Minibinder design against a DUF3299 domain-containing protein

The target was a DUF3299 domain-containing protein from Cytophagaceae, possibly a single domain of it. Its binding site combined exposed hydrophobic side chains on strands and loops with several charged residues. Nothing here was measured: both the structures and the effects of the substitutions were computed predictions.

Target sequence: MKYLRPFVLASLAVMSLAFVSARPGTFEPRLAERGPAEPRLAEPLLITWKDLTDVRFKKKWNDDIGMYFLYPTFGPAVKNLEGKKVILRGYMIPMTADGEMLVISQQPMAMCFFCGGSGPESIAQVKLSKPHRFKVDQVATIQGTLRLNATNIDELNYILDQASVLQ

Starting binder sequence: MRRRRRREEEEEYLERLEELLERGMRSYLDLGADDDDDDDDDDEDERPFARTQAGYQLYRLLEKYNNQ

The 68-residue binder had two helices joined by an acidic loop. Helix 1 ran past target P94, M95, F114 and M67, and the loop reached target Y68 and F57. Helix 2 lay across target F69, L70 and P120 and extended to D154 and M101. Each variant was compared with the template, the best design up to that point, and its substitutions were carried forward only if it became the new template.

Variant 1 combined L20→R, R60→Y and K64→R. In helix 1, L20 had rested on target F114. In helix 2, R60 and K64 had both formed salt bridges with target D154, and R60 had also touched target I153. The variant was inferior by the score. It could not be placed reliably, so the cause is uncertain, but losing the R60 charge or putting a charge beside the target phenylalanine may have hurt.

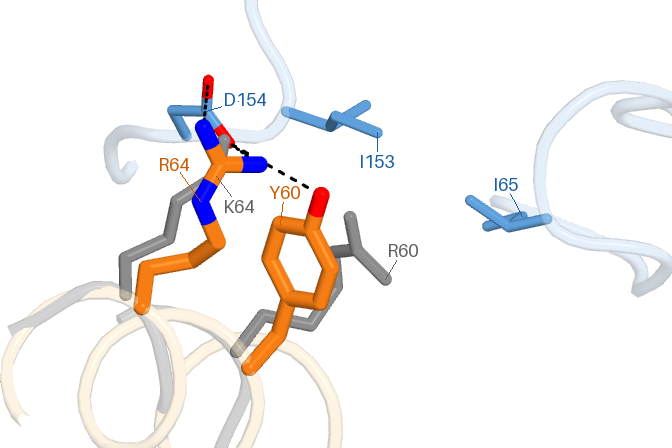
R60→Y and K64→R near target I65, I153 and D154, with old side chains in gray, new ones in orange and target residues in blue. These views use one predicted model apiece and draw its polar contacts as dashes; only those that persist from model to model count as bonds in the text.

Variant 2 carried L14→M, E44→R and L61→M. Binder L14 had packed against target T96 and A97, loop residue E44 had grazed target R56 and F57, and L61 had met target M101 and Q125. The set was predicted to be neutral, and the template stayed. Both methionines kept the old partners, M14 adding target M95 and M61 adding target D154 and E155, while R44 found no lasting partner. Both leucine sites seemed to tolerate another flexible hydrophobic residue.

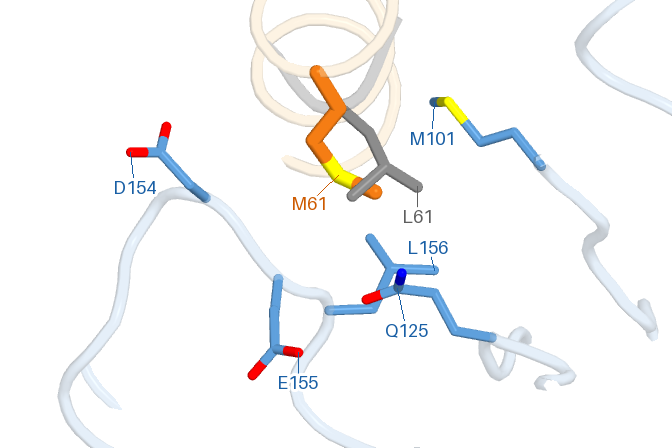
L61→M beside target M101, Q125, D154, E155 and L156.

Variant 3 introduced Y13→R, L17→G and Q57→M. Binder Y13 had hydrogen-bonded to the backbone of target P94 and lain against P94, M109 and V136. L17 had touched target M95, and Q57 target F69 and P120. Predicted affinity decreased sharply, and no dependable pose emerged. Helix 1 probably suffered from losing hydrophobic surface and gaining a glycine, which destabilizes helices.

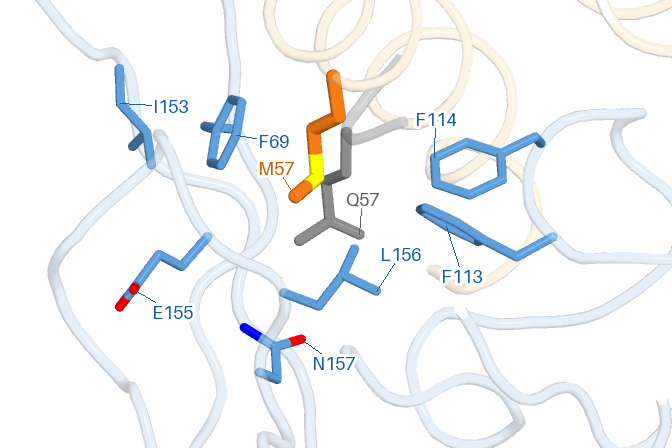
Q57→M among target F69, F113, F114, L156 and N157.

In variant 4 the substitutions were L17→K, L21→E and Y56→R. The two helix 1 leucines had contacted target M95 and F114, respectively, and Y56 in helix 2 had covered target M67 and F69. The combination was predicted to be strongly deleterious. The binder's placement became uncertain, plausibly because all the new side chains were charged and would have to shed water against nonpolar partners.

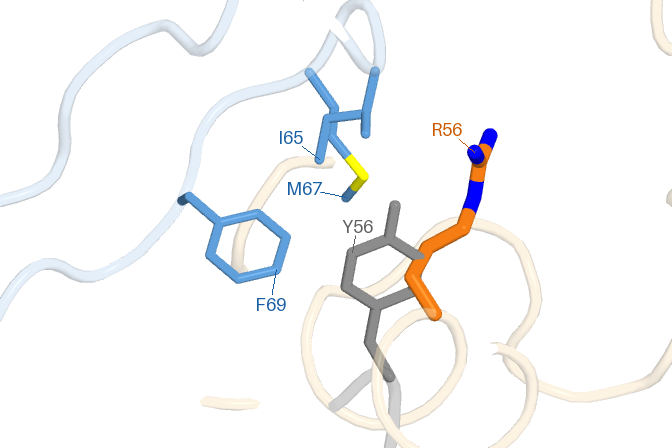
Y56→R next to target I65, M67 and F69.

Variant 5 comprised L21→K, D35→E and G55→P. Binder L21 had leaned on target F114, which G55 only brushed, and loop residue D35 had hydrogen-bonded to target Y68. The variant was far inferior by the score and gave no trustworthy complex. A proline within helix 2 and a charge facing target F114 are likelier causes than the conservative loop substitution, although none was tested alone.

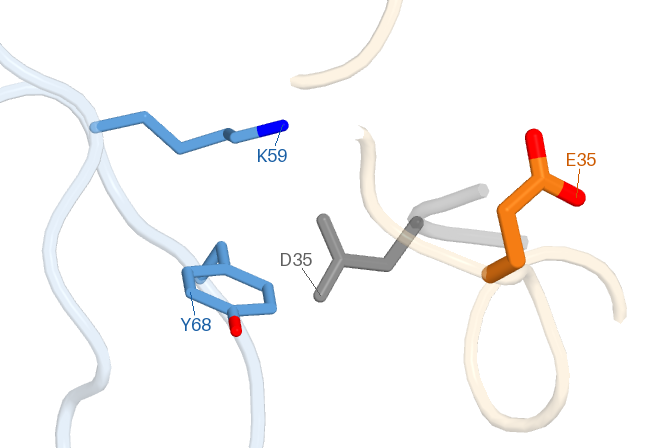
D35→E with target K59 and Y68.

Variant 6 made the changes L14→Y, R47→E and L58→Q. Binder L14 had sat on target T96 and A97, and R47 had skimmed target V55. L58, in helix 2, had occupied a pocket formed by target M95, V103, F113, I123 and L156. Predicted affinity decreased greatly, leaving no reliable contacts to inspect. A polar amide would be expected to suit that hydrophobic pocket poorly, though the other substitutions may have contributed.

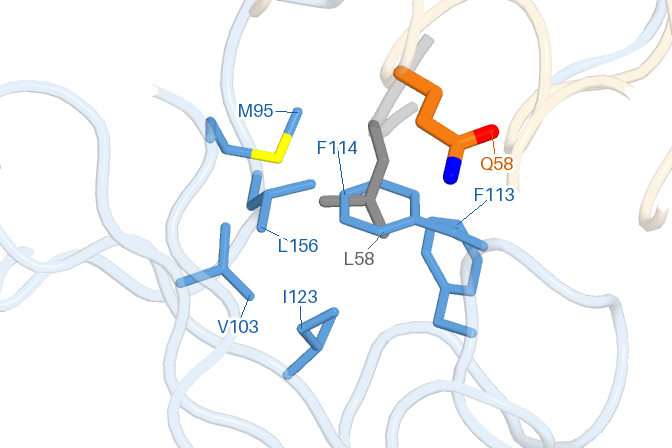
L58→Q among target M95, V103, F113, F114, I123 and L156.

Variant 7 altered helix 2 with R47→M, Q57→H and Y65→S. R47 had lightly touched target V55, Q57 had met target F69 and P120, and Y65 had packed against target T96, D98 and M101, hydrogen-bonding to D98. The modelled interface deteriorated. M47 had no stable partner, H57 lay against target F69 and L156, and S65 scarcely reached target T96 and M101. Serine was probably too short to replace the tyrosine ring and its hydroxyl.

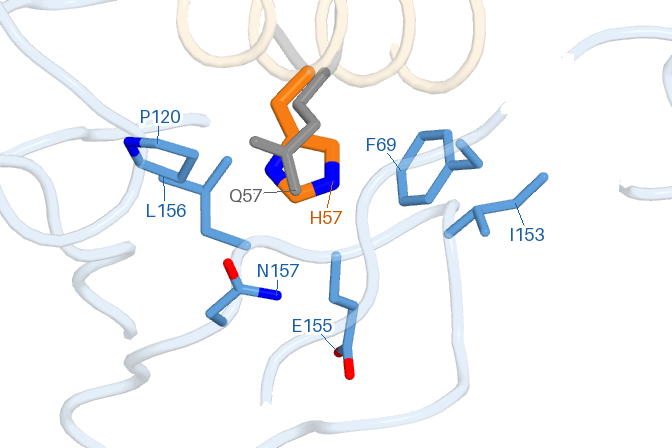
Q57→H near target F69, P120, L156 and N157.

Variant 8 combined D35→A, D41→E and A50→K. In the loop, D35 had hydrogen-bonded to target Y68 and D41 had lacked a regular partner. A50 in helix 2 had only just reached target L70, G119 and P120. The set was predicted to be beneficial and became the template. K50 lay along target F57, L70 and P120 and formed a salt bridge with target E121, while A35 made only glancing contact and E41 none that persisted. Lysine may have suited the site by offering both a hydrocarbon stem and a charged tip.

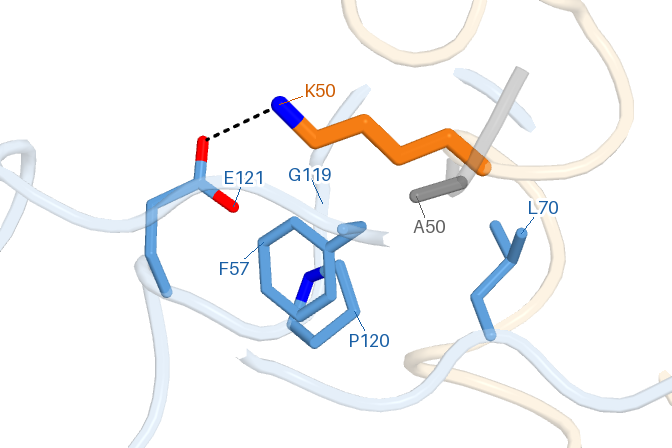
A50→K with target F57, L70, G119, P120 and E121.

Variant 9 carried G32→A, D39→N and E46→F. In this template, G32 in helix 1 had grazed target M67 and Y68, while neither D39 in the loop nor E46 in helix 2 had held a steady contact. Predicted affinity increased, and the variant became the template. A32 rested on target M67, N39 met target K58 and K59 and hydrogen-bonded to the K59 backbone, and F46 packed against target F57 and L70. Added nonpolar contact and a better-attached loop could each have helped.

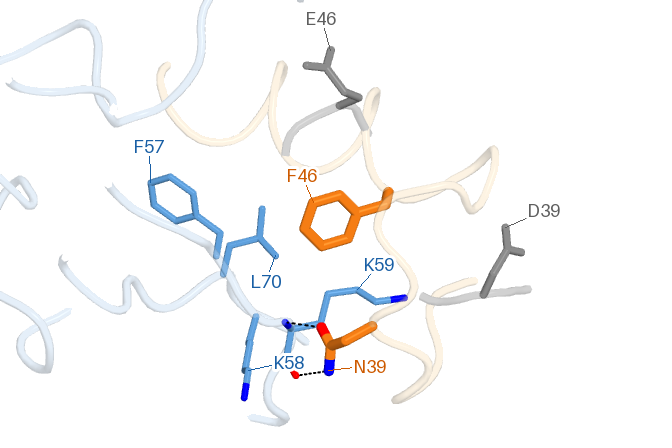
D39→N and E46→F beside target F57, K58, K59 and L70, with the old binder laid onto the new pose.

Variant 10 introduced D36→G, D37→P and L61→I. Binder D36 had held target K59 through a salt bridge and a backbone hydrogen bond, D37 had brushed target Y68, and L61 had contacted target M101, Q125 and L156. Predicted affinity was essentially unchanged, so the template was retained. G36 kept the backbone bond without the salt bridge, P37 made only faint contact, and I61 exchanged target Q125 for D154 and E155. Gains and losses may have balanced.

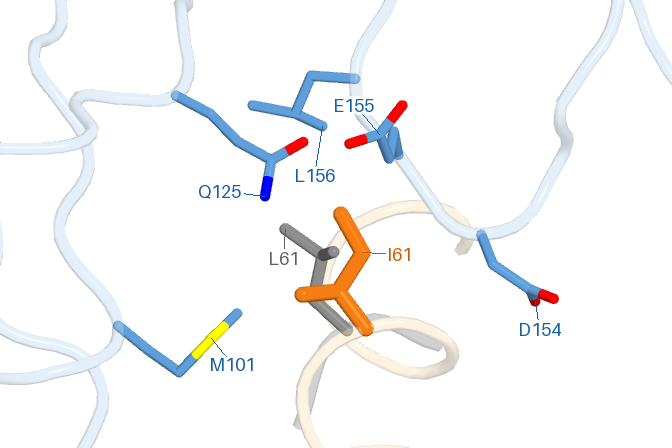
L61→I near target M101, Q125, D154, E155 and L156.

In variant 11 the substitutions were L20→Y, Y28→F and F49→M. Binder L20 had touched target C112 and F114, Y28 had lain on target M67 and hydrogen-bonded to the Y68 backbone, and F49 had covered target K59, Y68 and L70. The variant was inferior by the score. Y20 additionally reached target M109, but F28 lost the hydrogen bond and M49 lost target K59. The missing hydroxyl and ring may have outweighed the extra packing.

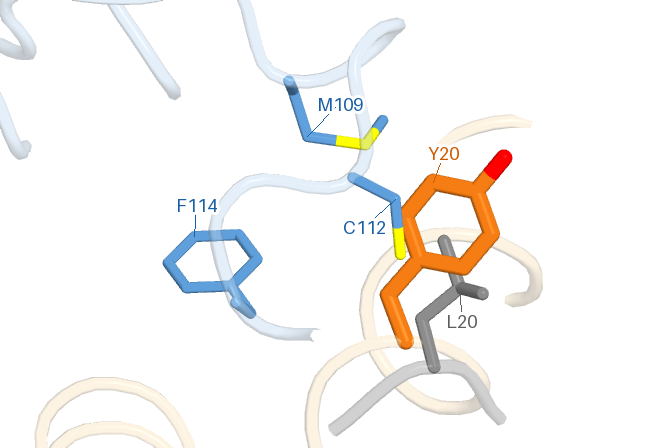
L20→Y beside target M109, C112 and F114.

Variant 12 joined L20→Y with D36→G and Y56→L. Binder L20 had contacted target C112 and F114, D36 had paired with target K59, and Y56 had rested on target F69. The set was predicted to be deleterious. Y20 again reached target M109, G36 lacked the salt bridge, and L56 met target M67 and F69, while binder Y28 and A32 left M67. Tyrosine at position 20, shared with variant 11, may have been too bulky, but it was never tested alone.

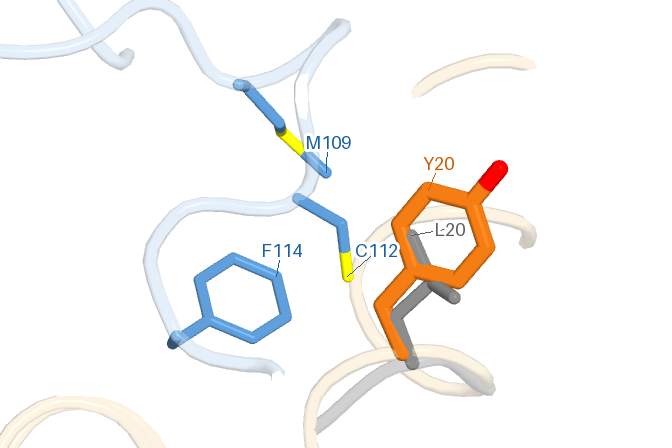
L20→Y in variant 12, with target M109, C112 and F114.

Variant 13 comprised D36→G, D37→P and T52→L. Binder D36 had been bonded to target K59, D37 had skimmed target Y68, and T52 in helix 2 had made no consistent contact. The modelled interface improved, and this became the template. The G36 backbone now hydrogen-bonded to target Y68, and the P37 and N39 backbones to target K59, while L52 had no steady partner. Glycine and proline may have helped the loop fit the target strands. However, the same pair appeared in neutral variant 10, and the contacts do not explain what L52 contributed.

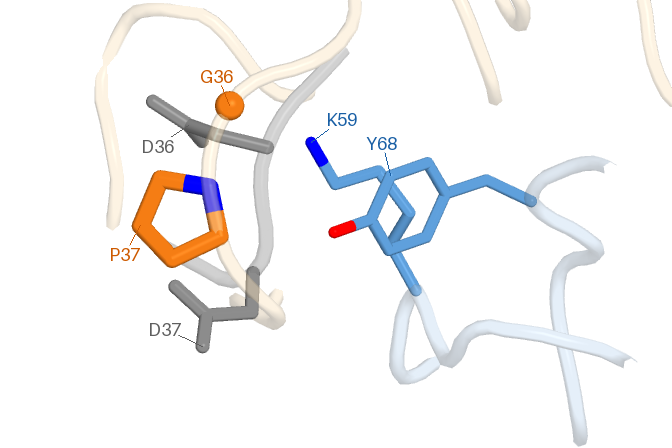
D36→G and D37→P next to target K59 and Y68.

Variant 14 made the changes Y28→S, E41→D and R51→E. Binder Y28 had engaged target M67 and the Y68 backbone. E41 had by now settled against target R56 and F57, hydrogen-bonding to the F57 backbone, and R51 had touched target G116. Predicted affinity decreased steeply. S28 and D41 both lost their steady contacts, whereas E51 still met target G116. The shorter side chains probably could not span the gap to the target.

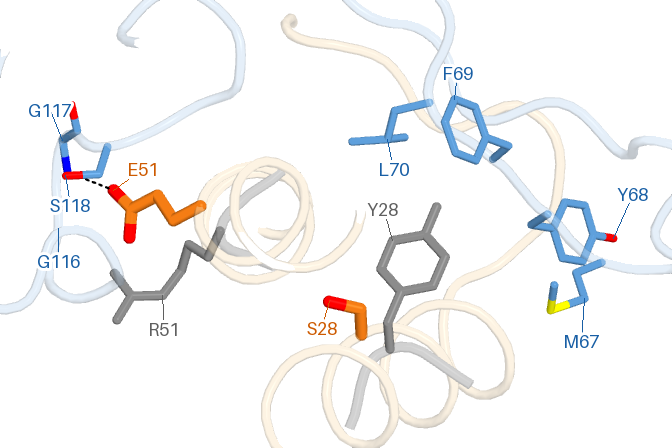
R51→E and Y28→S with target M67, Y68, F69, G116 and G117.

Variant 15 combined L17→I, Y28→E and F46→H. Binder L17 had packed among target M95, M109 and F114, Y28 had held target M67 and Y68, and F46 had covered target F57, K58, K59 and L70. The modelled interface deteriorated severely. I17 only grazed target M109, E28 had no lasting partner, and H46 hardly reached target F57 and K59. Isoleucine's different branching and the two more polar replacements may each have loosened a separate patch.

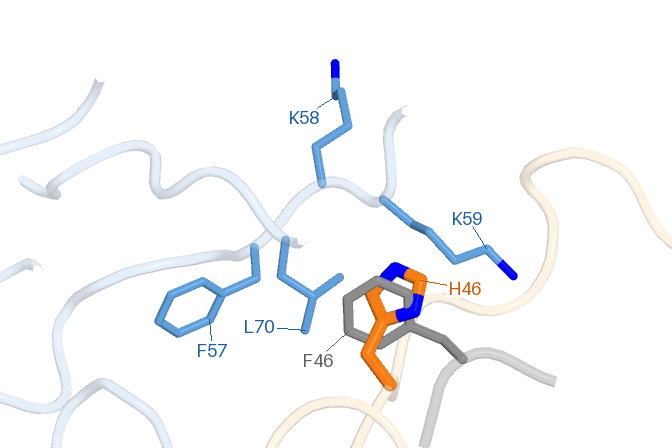
F46→H beside target F57, K58, K59 and L70.

Variant 16 carried E10→M, Y13→V and F49→I. Binder E10 had formed a salt bridge with target R133, Y13 had touched target P94 and V136 and bonded to the P94 backbone, and F49 had met target K59, Y68 and L70. The variant was inferior by the score. M10 traded the salt bridge for packing against target P94 and A97, V13 retained only target V136, and I49 only target L70. The smaller branched residues apparently lacked the reach of the rings.

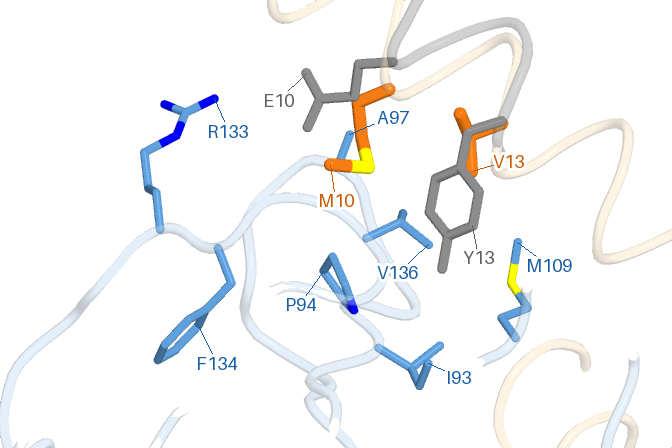
Y13→V and E10→M near target P94, A97, M109, R133 and V136.

Variant 17 altered helix 2 with G55→A, Q57→I and L62→F. G55 had brushed target F114, Q57 had hydrogen-bonded to target N157, and L62 had lightly touched target M95 and T96. Predicted affinity decreased. A55 packed against target F114, I57 against target F69 and L156, and F62 against target M95. That packing may not have repaid the loss of the glutamine's hydrogen bond and of the loop's backbone bonds to target K59.

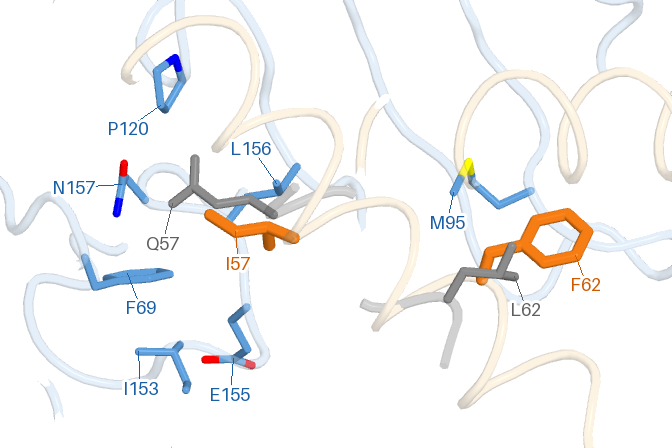
Q57→I and L62→F among target F69, M95, L156 and N157.

Variant 18 introduced F49→A, Q53→S and K64→M. Binder F49 had covered target K59, Y68 and L70, Q53 had met target L70 and P120 and hydrogen-bonded to the L70 backbone, and K64 had touched target D154. The set was predicted to be deleterious. A49 scarcely reached target L70, S53 kept the packing without the bond, and M64 lay against target M101 and D154. Loop contacts also disappeared, perhaps because the F49 ring had supported that region.

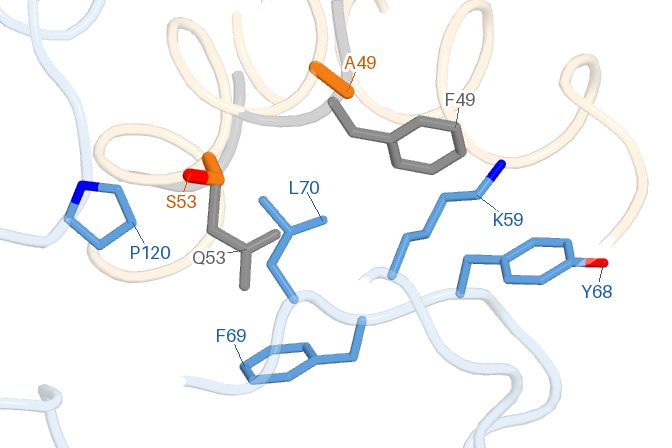
Q53→S and F49→A with target K59, Y68, F69, L70 and P120.

Variant 19 comprised Y13→I, N39→F and F49→Y. Binder Y13 had engaged target P94 and V136, N39 had paired backbone to backbone with target K59, and F49 had contacted target K59, Y68 and L70. The variant was far inferior by the score. I13 kept only target V136, F39 merely grazed target K59, and Y49 lost target Y68. Hydrogen bonds lost from binder positions 13, 28 and 39 probably contributed.

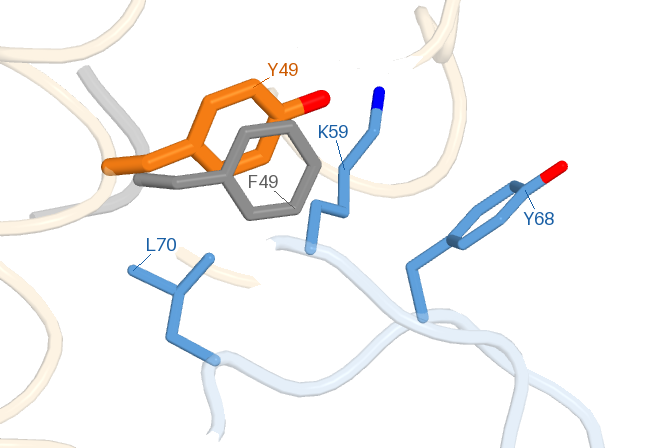
F49→Y next to target K59, Y68 and L70.

The best design overall was variant 13, which carried G32→A, D35→A, D36→G, D37→P, D39→N, D41→E, E46→F, A50→K and T52→L. It was far superior to the start by the score, and its interface was predicted with confidence.

Final binder sequence: MRRRRRREEEEEYLERLEELLERGMRSYLDLAADAGPDNDEDDEDFRPFKRLQAGYQLYRLLEKYNNQ

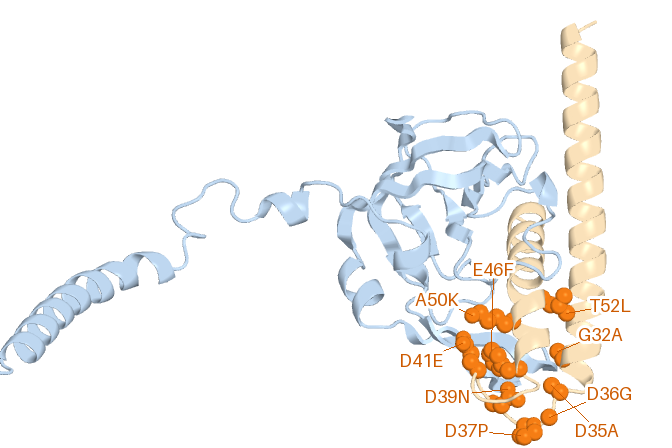
The whole final complex, with the target in pale blue, the binder in pale orange and side chains that differ from the start as orange spheres.

Because substitutions always came in groups, the preferences of single positions are inferences. The predictions favored a hydrophobic binder face, with leucines at 17, 20 and 21 around target F114 and L58 in the pocket lined by target V103, F113 and I123. Positions 14 and 61 tolerated similar nonpolar residues. Aromatic rings were favored at binder 46 and 49, over target K59 and L70, as were tyrosines at 13, 28 and 65, where packing came with a hydrogen bond.

Around that core, the predictions favored binder K50 opposite target E121, R60 opposite target D154, hydrogen-bonding glutamines at 53 and 57, and a less acidic loop whose backbone could bond to target K59 and Y68, with E41 reaching target F57. They disfavored charged or polar residues on the hydrophobic face, new glycine or proline within the helices, smaller replacements for the aromatic residues, and extra hydrophobic contact obtained at the expense of hydrogen bonds at binder positions 28 and 57.